The target is a DUF1877 family protein from Streptomyces.

Target sequence: MSIEFVMRSISLDIYRRVKAGELVYGQIAESDAVGKDWGILAHILKNGEAQGAPPLAALAIIGGQRLEEEEDADYGGTRVLGPEEVERISRELDFLTVGEIERRYATLDFSGVYGAEGSLPASPLDDFLAAFEELRDFYRAAAECGGAMMVWLG

Starting minibinder sequence: SELERRLKQLERKKRVLKKLLFQNMDAYMDLKNAVEAAEEAGSFSPELAEIAGEMFKHIDKVMNALENMLQETDDQIEEVEAQIAAQQ

All structures and binding outcomes here are computed predictions, and none has been checked by experiment.

## Mutant 1: Leu48→Asp

Leu48→Asp, in the binder's second helix, made predicted binding much weaker than in the starting design. Neither side chain had a steady contact with the target, yet the first helix lost its packing against target Ile3, Ile62 and Arg66. Replacing a hydrophobic residue with a charge may have disturbed the binder's own fold.

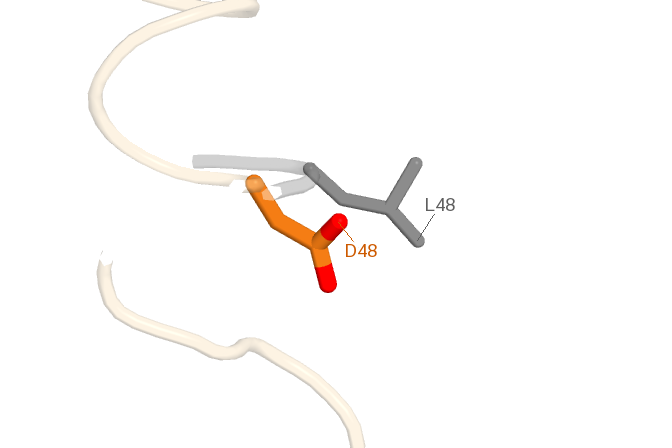
Leu48→Asp, with the old side chain in gray and the new in orange; target residues, blue in the close-ups, are too distant to appear here. In every panel, a dashed line is a polar contact in that particular model; the discussion ignores those that don't recur across predictions.

## Mutant 2: Lys18→Leu

With Lys18→Leu, in the first helix, the modelled interaction got stronger. The lysine had only grazed target Ala73, Asp74 and Leu153, whereas leucine packed against target Ile3, probably a better match of nonpolar surfaces. Binder Lys14 also gained a hydrogen bond to the backbone of target Met1, and binder Asp26 a salt bridge to target Arg79. This mutant became the current lead.

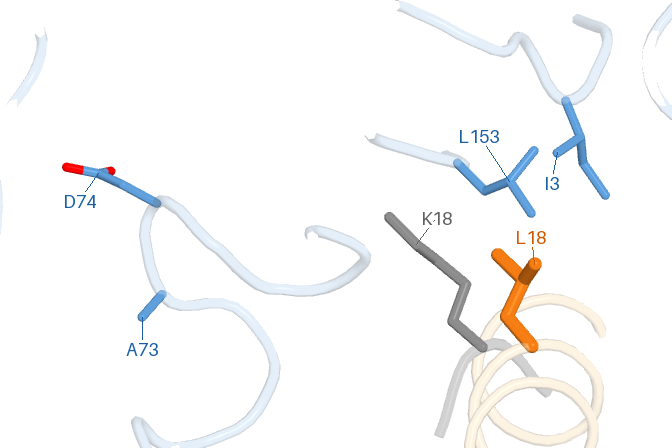
Lys18→Leu beside target Ile3, Ala73, Asp74 and Leu153.

## Mutant 3: Lys14→Met + Phe56→Met

Lys14→Met + Phe56→Met came out far behind the current lead in the prediction. Lys14 had engaged target Met1 and Ile3, while Phe56, on the second helix, had rested on the target's Gly52–Ala53–Pro54 loop. The mutant could not be placed reliably on the target, and the damage could not be assigned to either edit.

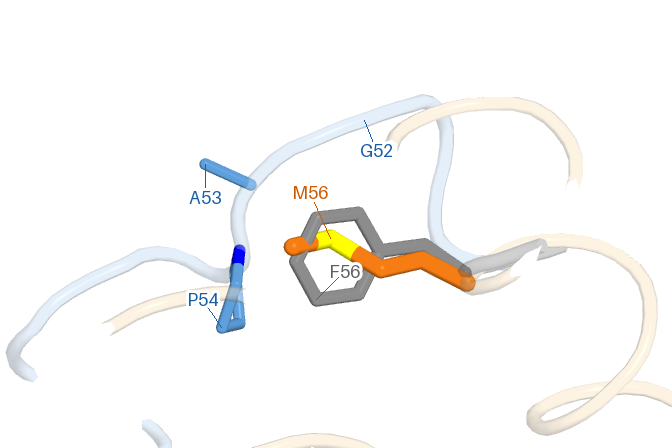
Phe56→Met with target Gly52, Ala53 and Pro54.

## Mutant 4: Phe56→His

Phe56→His left predicted binding essentially unchanged. Histidine covered target Gly52, Ala53 and Pro54 just as phenylalanine had, suggesting that a flat ring suited this loop even when more polar. The current lead kept Phe56.

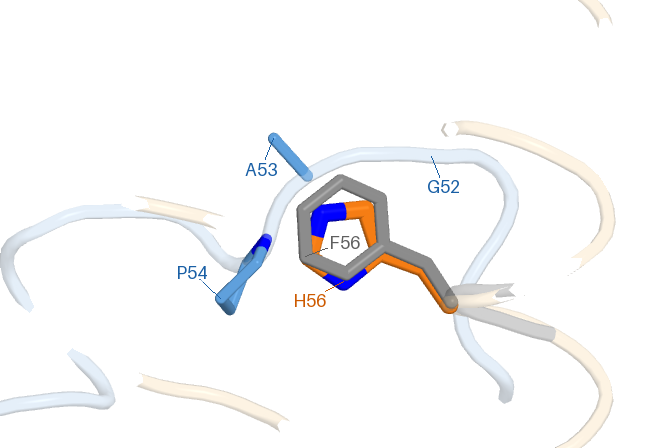
Phe56→His against target Gly52, Ala53 and Pro54.

## Mutant 5: Glu67→Phe

The modelled interaction got weaker with Glu67→Phe, in the second helix. Both residues packed against target Trp38 and Tyr114, but phenylalanine could not keep the glutamate's hydrogen bond to the Tyr114 backbone. Binder Leu70 also lost target Tyr114, and binder Gln71 its bond to the backbone of target Gly115. In this setting, the ring apparently did not repay those losses.

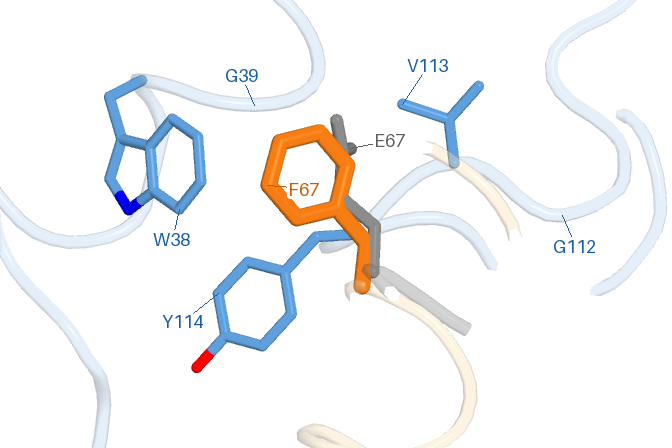
Glu67→Phe near target Trp38, Val113 and Tyr114.

## Mutant 6: Leu70→Tyr

Predicted binding was far weaker after Leu70→Tyr. Leucine, one helical turn beyond position 67, had nestled against target Ile3 and Tyr114. With tyrosine there was no dependable model of the complex, perhaps because the larger, rigid side chain did not fit that space.

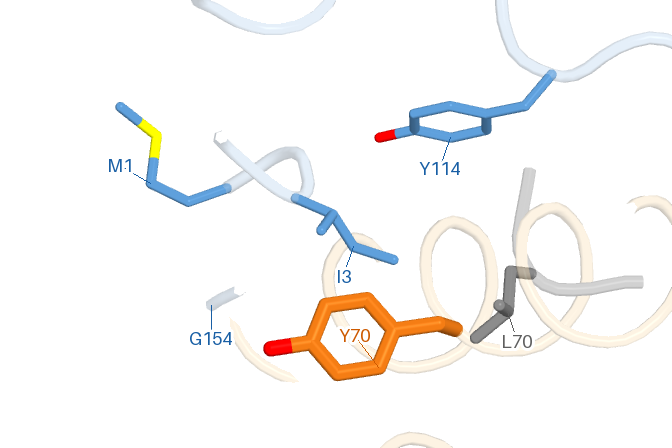
Leu70→Tyr with target Met1, Ile3, Tyr114 and Gly154.

## Mutant 7: Lys19→His + Asp60→Trp

Lys19→His + Asp60→Trp fell well behind in the prediction. Position 19 only skimmed the target with either side chain. Asp60, on the second helix, had formed a salt bridge with target Lys46 and a hydrogen bond to the backbone of target Ala50. Tryptophan spread over target Lys46, Ala50, Pro54 and Ile62 and bonded to the Gly52 backbone instead. Losing the charge pair may have outweighed that extra packing, though neither edit was tested alone.

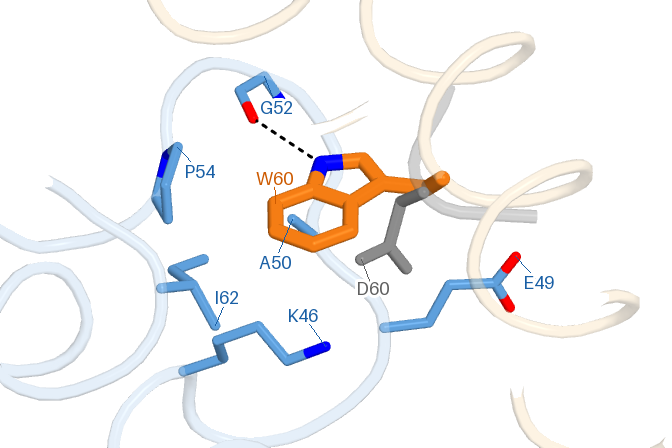
Asp60→Trp among target Lys46, Ala50, Gly52, Pro54 and Ile62.

## Mutant 8: Asn64→Asp + Glu67→Asn

Asn64→Asp + Glu67→Asn made the modelled interaction much weaker. Asn64 had been at the fringe of target Lys46 and Gly112, and Glu67 had engaged target Trp38 and Tyr114. The pair moved a negative charge along the second helix and shortened side chain 67, but with no trustworthy binding arrangement to inspect, the cause stayed unresolved.

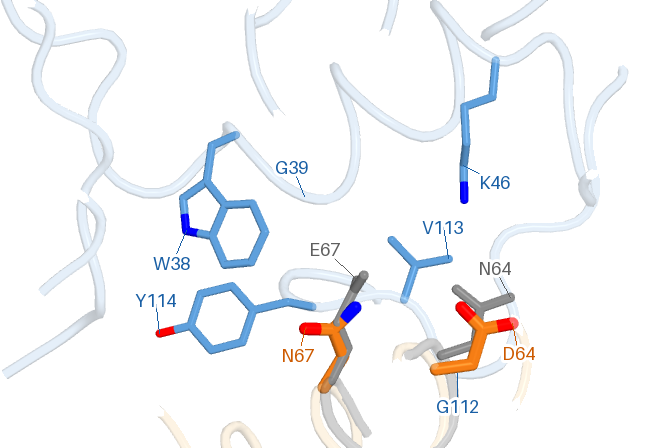
Asn64→Asp + Glu67→Asn near target Trp38, Lys46, Gly112 and Tyr114.

## Mutant 9: Lys32→Tyr + Glu67→Gln

Lys32→Tyr + Glu67→Gln came out ahead in the prediction. Lys32, on the first helix, had touched target Leu59 while holding its positive charge near target Arg88. Tyrosine removed that likely repulsion and packed against target Ala53, Pro54 and Leu59. Gln67 preserved the glutamate's packing and backbone hydrogen bond and added target Val113. Either edit could have helped, and both were carried into the current lead.

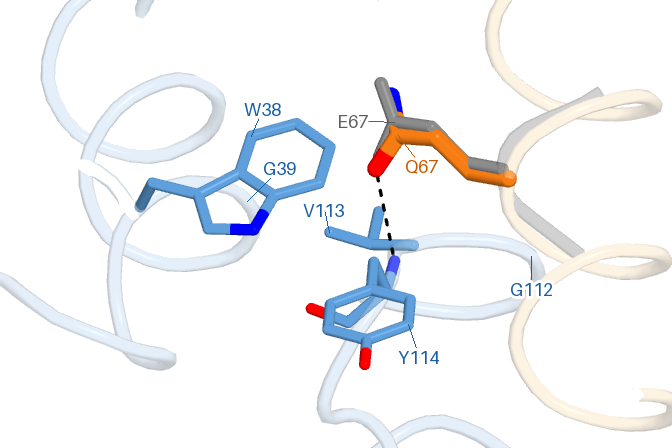
Glu67→Gln beside target Trp38, Val113 and Tyr114.

## Mutant 10: Leu18→Ala + Glu36→Arg

For Leu18→Ala + Glu36→Arg, predicted binding was much weaker. The small alanine gave up target Ile3 and touched target Tyr75 instead. Further along the first helix, Glu36 had been salt-bridged to target Arg88, and arginine turned that pairing into an encounter between like charges. Binder Met25 also lost target Ile62 and Arg79. Both edits were plausible liabilities.

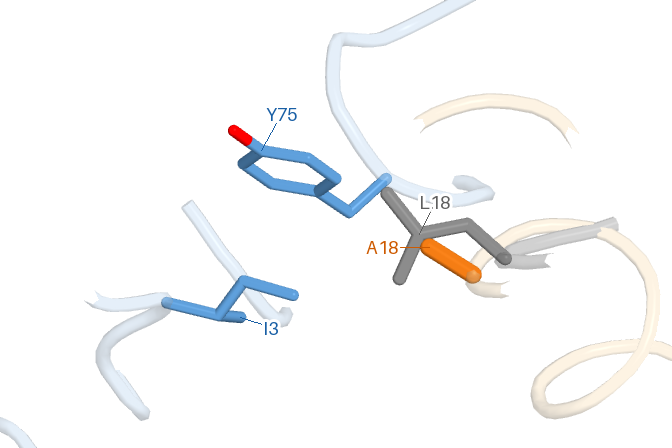
Leu18→Ala with target Ile3 and Tyr75.

## Mutant 11: Leu18→Lys + Phe22→Lys

The modelled interaction got substantially weaker with Leu18→Lys + Phe22→Lys. Lys18 lost target Ile3 and merely brushed the target loop from Ala73 to Gly76. Phe22, a turn further on, had packed against target Arg66, Gly76, Gly77 and Leu153; lysine kept Arg66 and Gly76 but brought a like charge close to the arginine. The binder shifted, possibly because neighbouring hydrophobic anchors had been removed together.

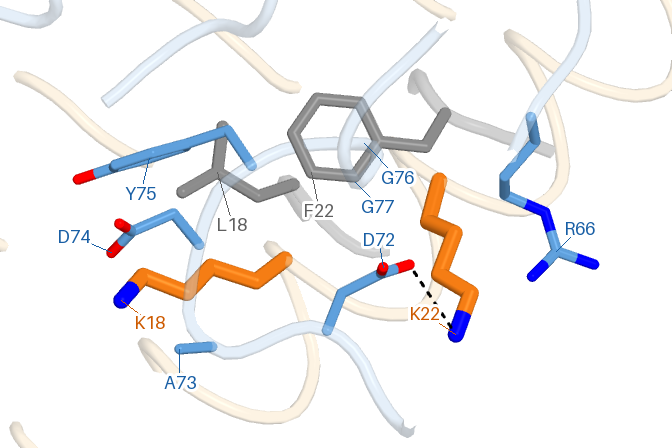
Leu18→Lys + Phe22→Lys alongside target Arg66 and the loop from Asp72 to Gly77.

## Mutant 12: Glu39→Gln + Lys57→Gln

In the prediction, Glu39→Gln + Lys57→Gln finished far behind the current lead. Position 39 had no lasting target contact before or after. On the second helix, Lys57 had leaned on target Gln51, whereas glutamine packed against target Ala50 and hydrogen-bonded to its backbone. Some distance away, binder Lys14 and Leu18 let go of target Ile3. The local changes did not readily explain so large a drop.

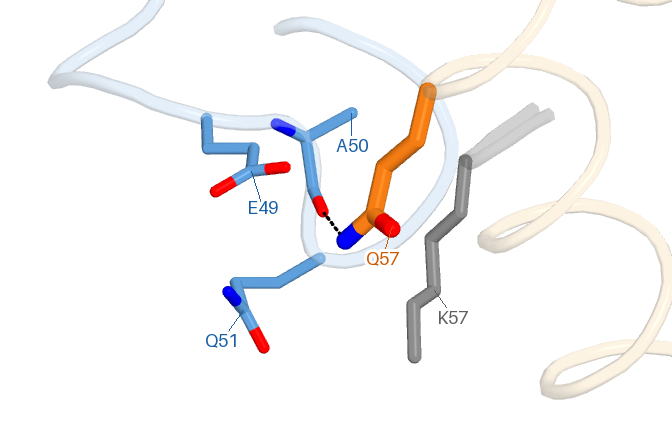
Lys57→Gln near target Glu49, Ala50 and Gln51.

## Mutant 13: Asp60→Glu + Leu70→Met

Asp60→Glu + Leu70→Met gave weaker predicted binding. Glutamate retained the salt bridge to target Lys46 and the bond to the backbone of target Ala50, while methionine kept target Ile3 but lost Tyr114. Binder Lys14 and Leu18 again came off target Ile3. Even these conservative changes seemed to alter how the helices sat, although their separate effects were unknown.

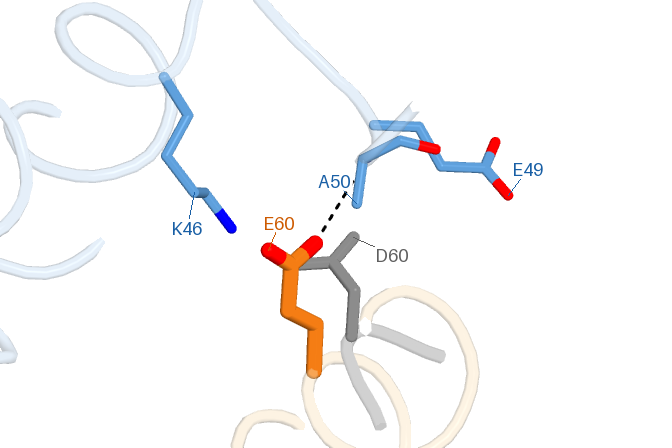
Asp60→Glu with target Lys46, Glu49 and Ala50.

## Mutant 14: Phe22→Lys + Gln67→Phe

Phe22→Lys + Gln67→Phe made the modelled interaction stronger, and the pair joined the current lead. Lys22 gave up most of the phenylalanine's packing, keeping target Gly76, and hydrogen-bonded to the backbone of target Glu71. Phe67 lost the glutamine's backbone bond but packed against target Trp38, Tyr114 and Leu153, the last previously covered by binder Phe22. The binder shifted, with its Leu18 leaving target Ile3 and joining its Leu21 on target Tyr75.

Both new residues had appeared in mutants that fell behind. This time, however, Lys22 had Leu18 beside it, and Phe67 reached target Leu153, so their value probably depended on the surrounding residues and the new seating.

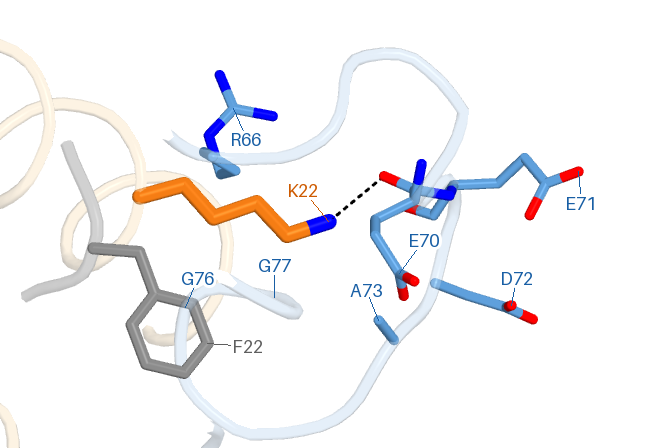
Phe22→Lys near target Arg66, Glu71, Gly76 and Gly77.

## Mutant 15: Tyr32→Phe + Phe67→Asn

Predicted binding became much weaker with Tyr32→Phe + Phe67→Asn. Phe32 stayed on target Pro54 and Leu59, trading Ala53 for Leu56. Asn67 held only target Tyr114, abandoning Trp38 and Leu153. The binder moved again, its Leu18 returning to target Ile3 and its Leu21 leaving target Tyr75. The loss of packing at position 67 looked the likelier cause, but was not isolated.

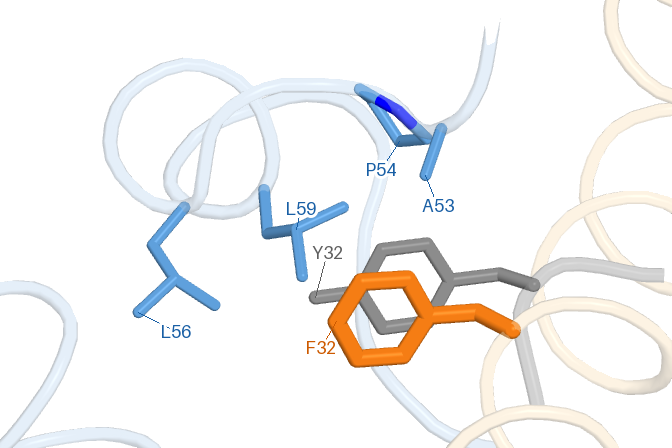
Tyr32→Phe against target Ala53, Pro54, Leu56 and Leu59.

## Mutant 16: Asn64→Thr

Asn64→Thr came out far behind in the prediction. In the current lead, Asn64 packed against target Val113 and hydrogen-bonded to the backbone of target Tyr114; threonine touched only target Gly112. Binder Lys57 and Lys61 also lost contact with target Glu49. The shorter, branched side chain probably could not reproduce the reach of the amide.

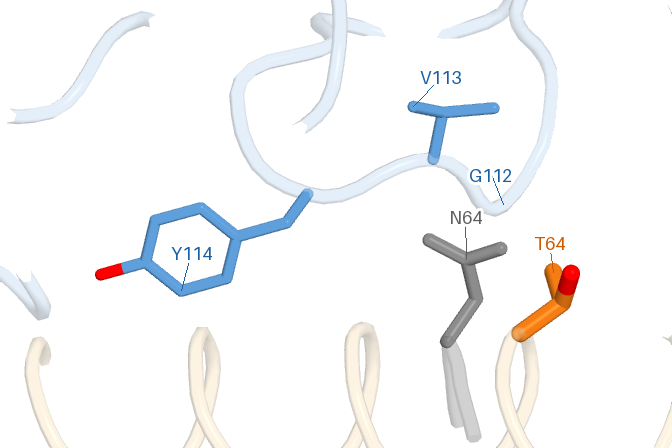
Asn64→Thr beside target Gly112, Val113 and Tyr114.

## Mutant 17: Leu18→Lys + Phe67→Glu

With Leu18→Lys + Phe67→Glu, the modelled interaction got much weaker. Lys18 found no steady partner where leucine had packed against target Tyr75, and Glu67 kept target Trp38 and Tyr114 but missed Leu153. Restoring these starting residues removed hydrophobic packing from both helices, which likely accounted for the decline.

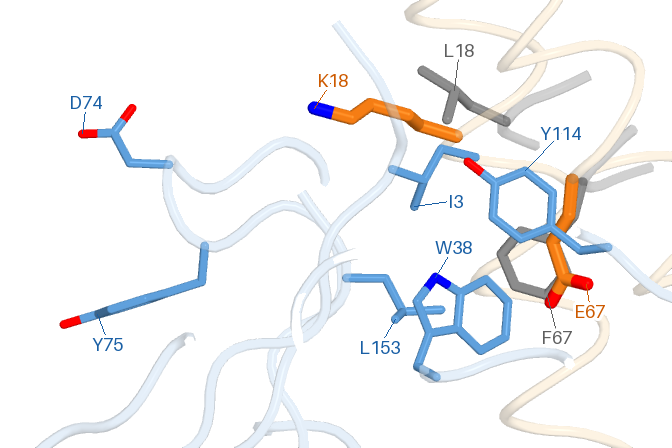
Leu18→Lys + Phe67→Glu with target Ile3, Trp38, Tyr75, Tyr114 and Leu153.

## The resulting design

Mutant 14 was the best overall, differing from the start by Lys18→Leu + Phe22→Lys + Lys32→Tyr + Glu67→Phe. Its interface was modelled with confidence, and its predicted binding was far stronger than the starting design's.

Final sequence: SELERRLKQLERKKRVLLKLLKQNMDAYMDLYNAVEAAEEAGSFSPELAEIAGEMFKHIDKVMNALFNMLQETDDQIEEVEAQIAAQQ

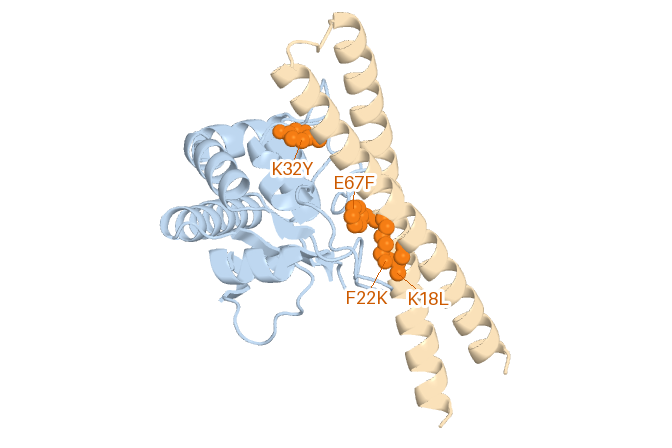
The final complex, with the target in pale blue, the binder in pale orange and the side chains that differ from the start as orange spheres.

## What the target wants

The predictions favored nonpolar and aromatic packing from both binder helices. Leucine at position 18, on target Ile3 or Tyr75 depending on the seating, had the most direct support. Tyrosine at 32 and a flat ring at 56 covered the target loop around Pro54, and leucine was preferred to tyrosine at 70. Phenylalanine at 67, against target Trp38, Tyr114 and Leu153, was favored when it arrived together with lysine at 22 and with Leu18 in place.

Around that packing, the best model held binder Asn64 on the backbone of target Tyr114, and binder Gln71 and Glu78 on the target's N-terminus. Its charges were complementary: binder Asp26, Glu36 and Asp60 faced target Arg66, Arg88 and Lys46, while binder Lys57 and Lys61 faced target Glu49.

The predictions argued against threonine at 64 and aspartate at 48, even though position 48 made no steady target contact. Less certainly, since the evidence came from paired edits, they disfavored shrinking Leu18, placing positive charge near target Arg88, trading Asp60 for a bulky ring and shortening position 67 to asparagine.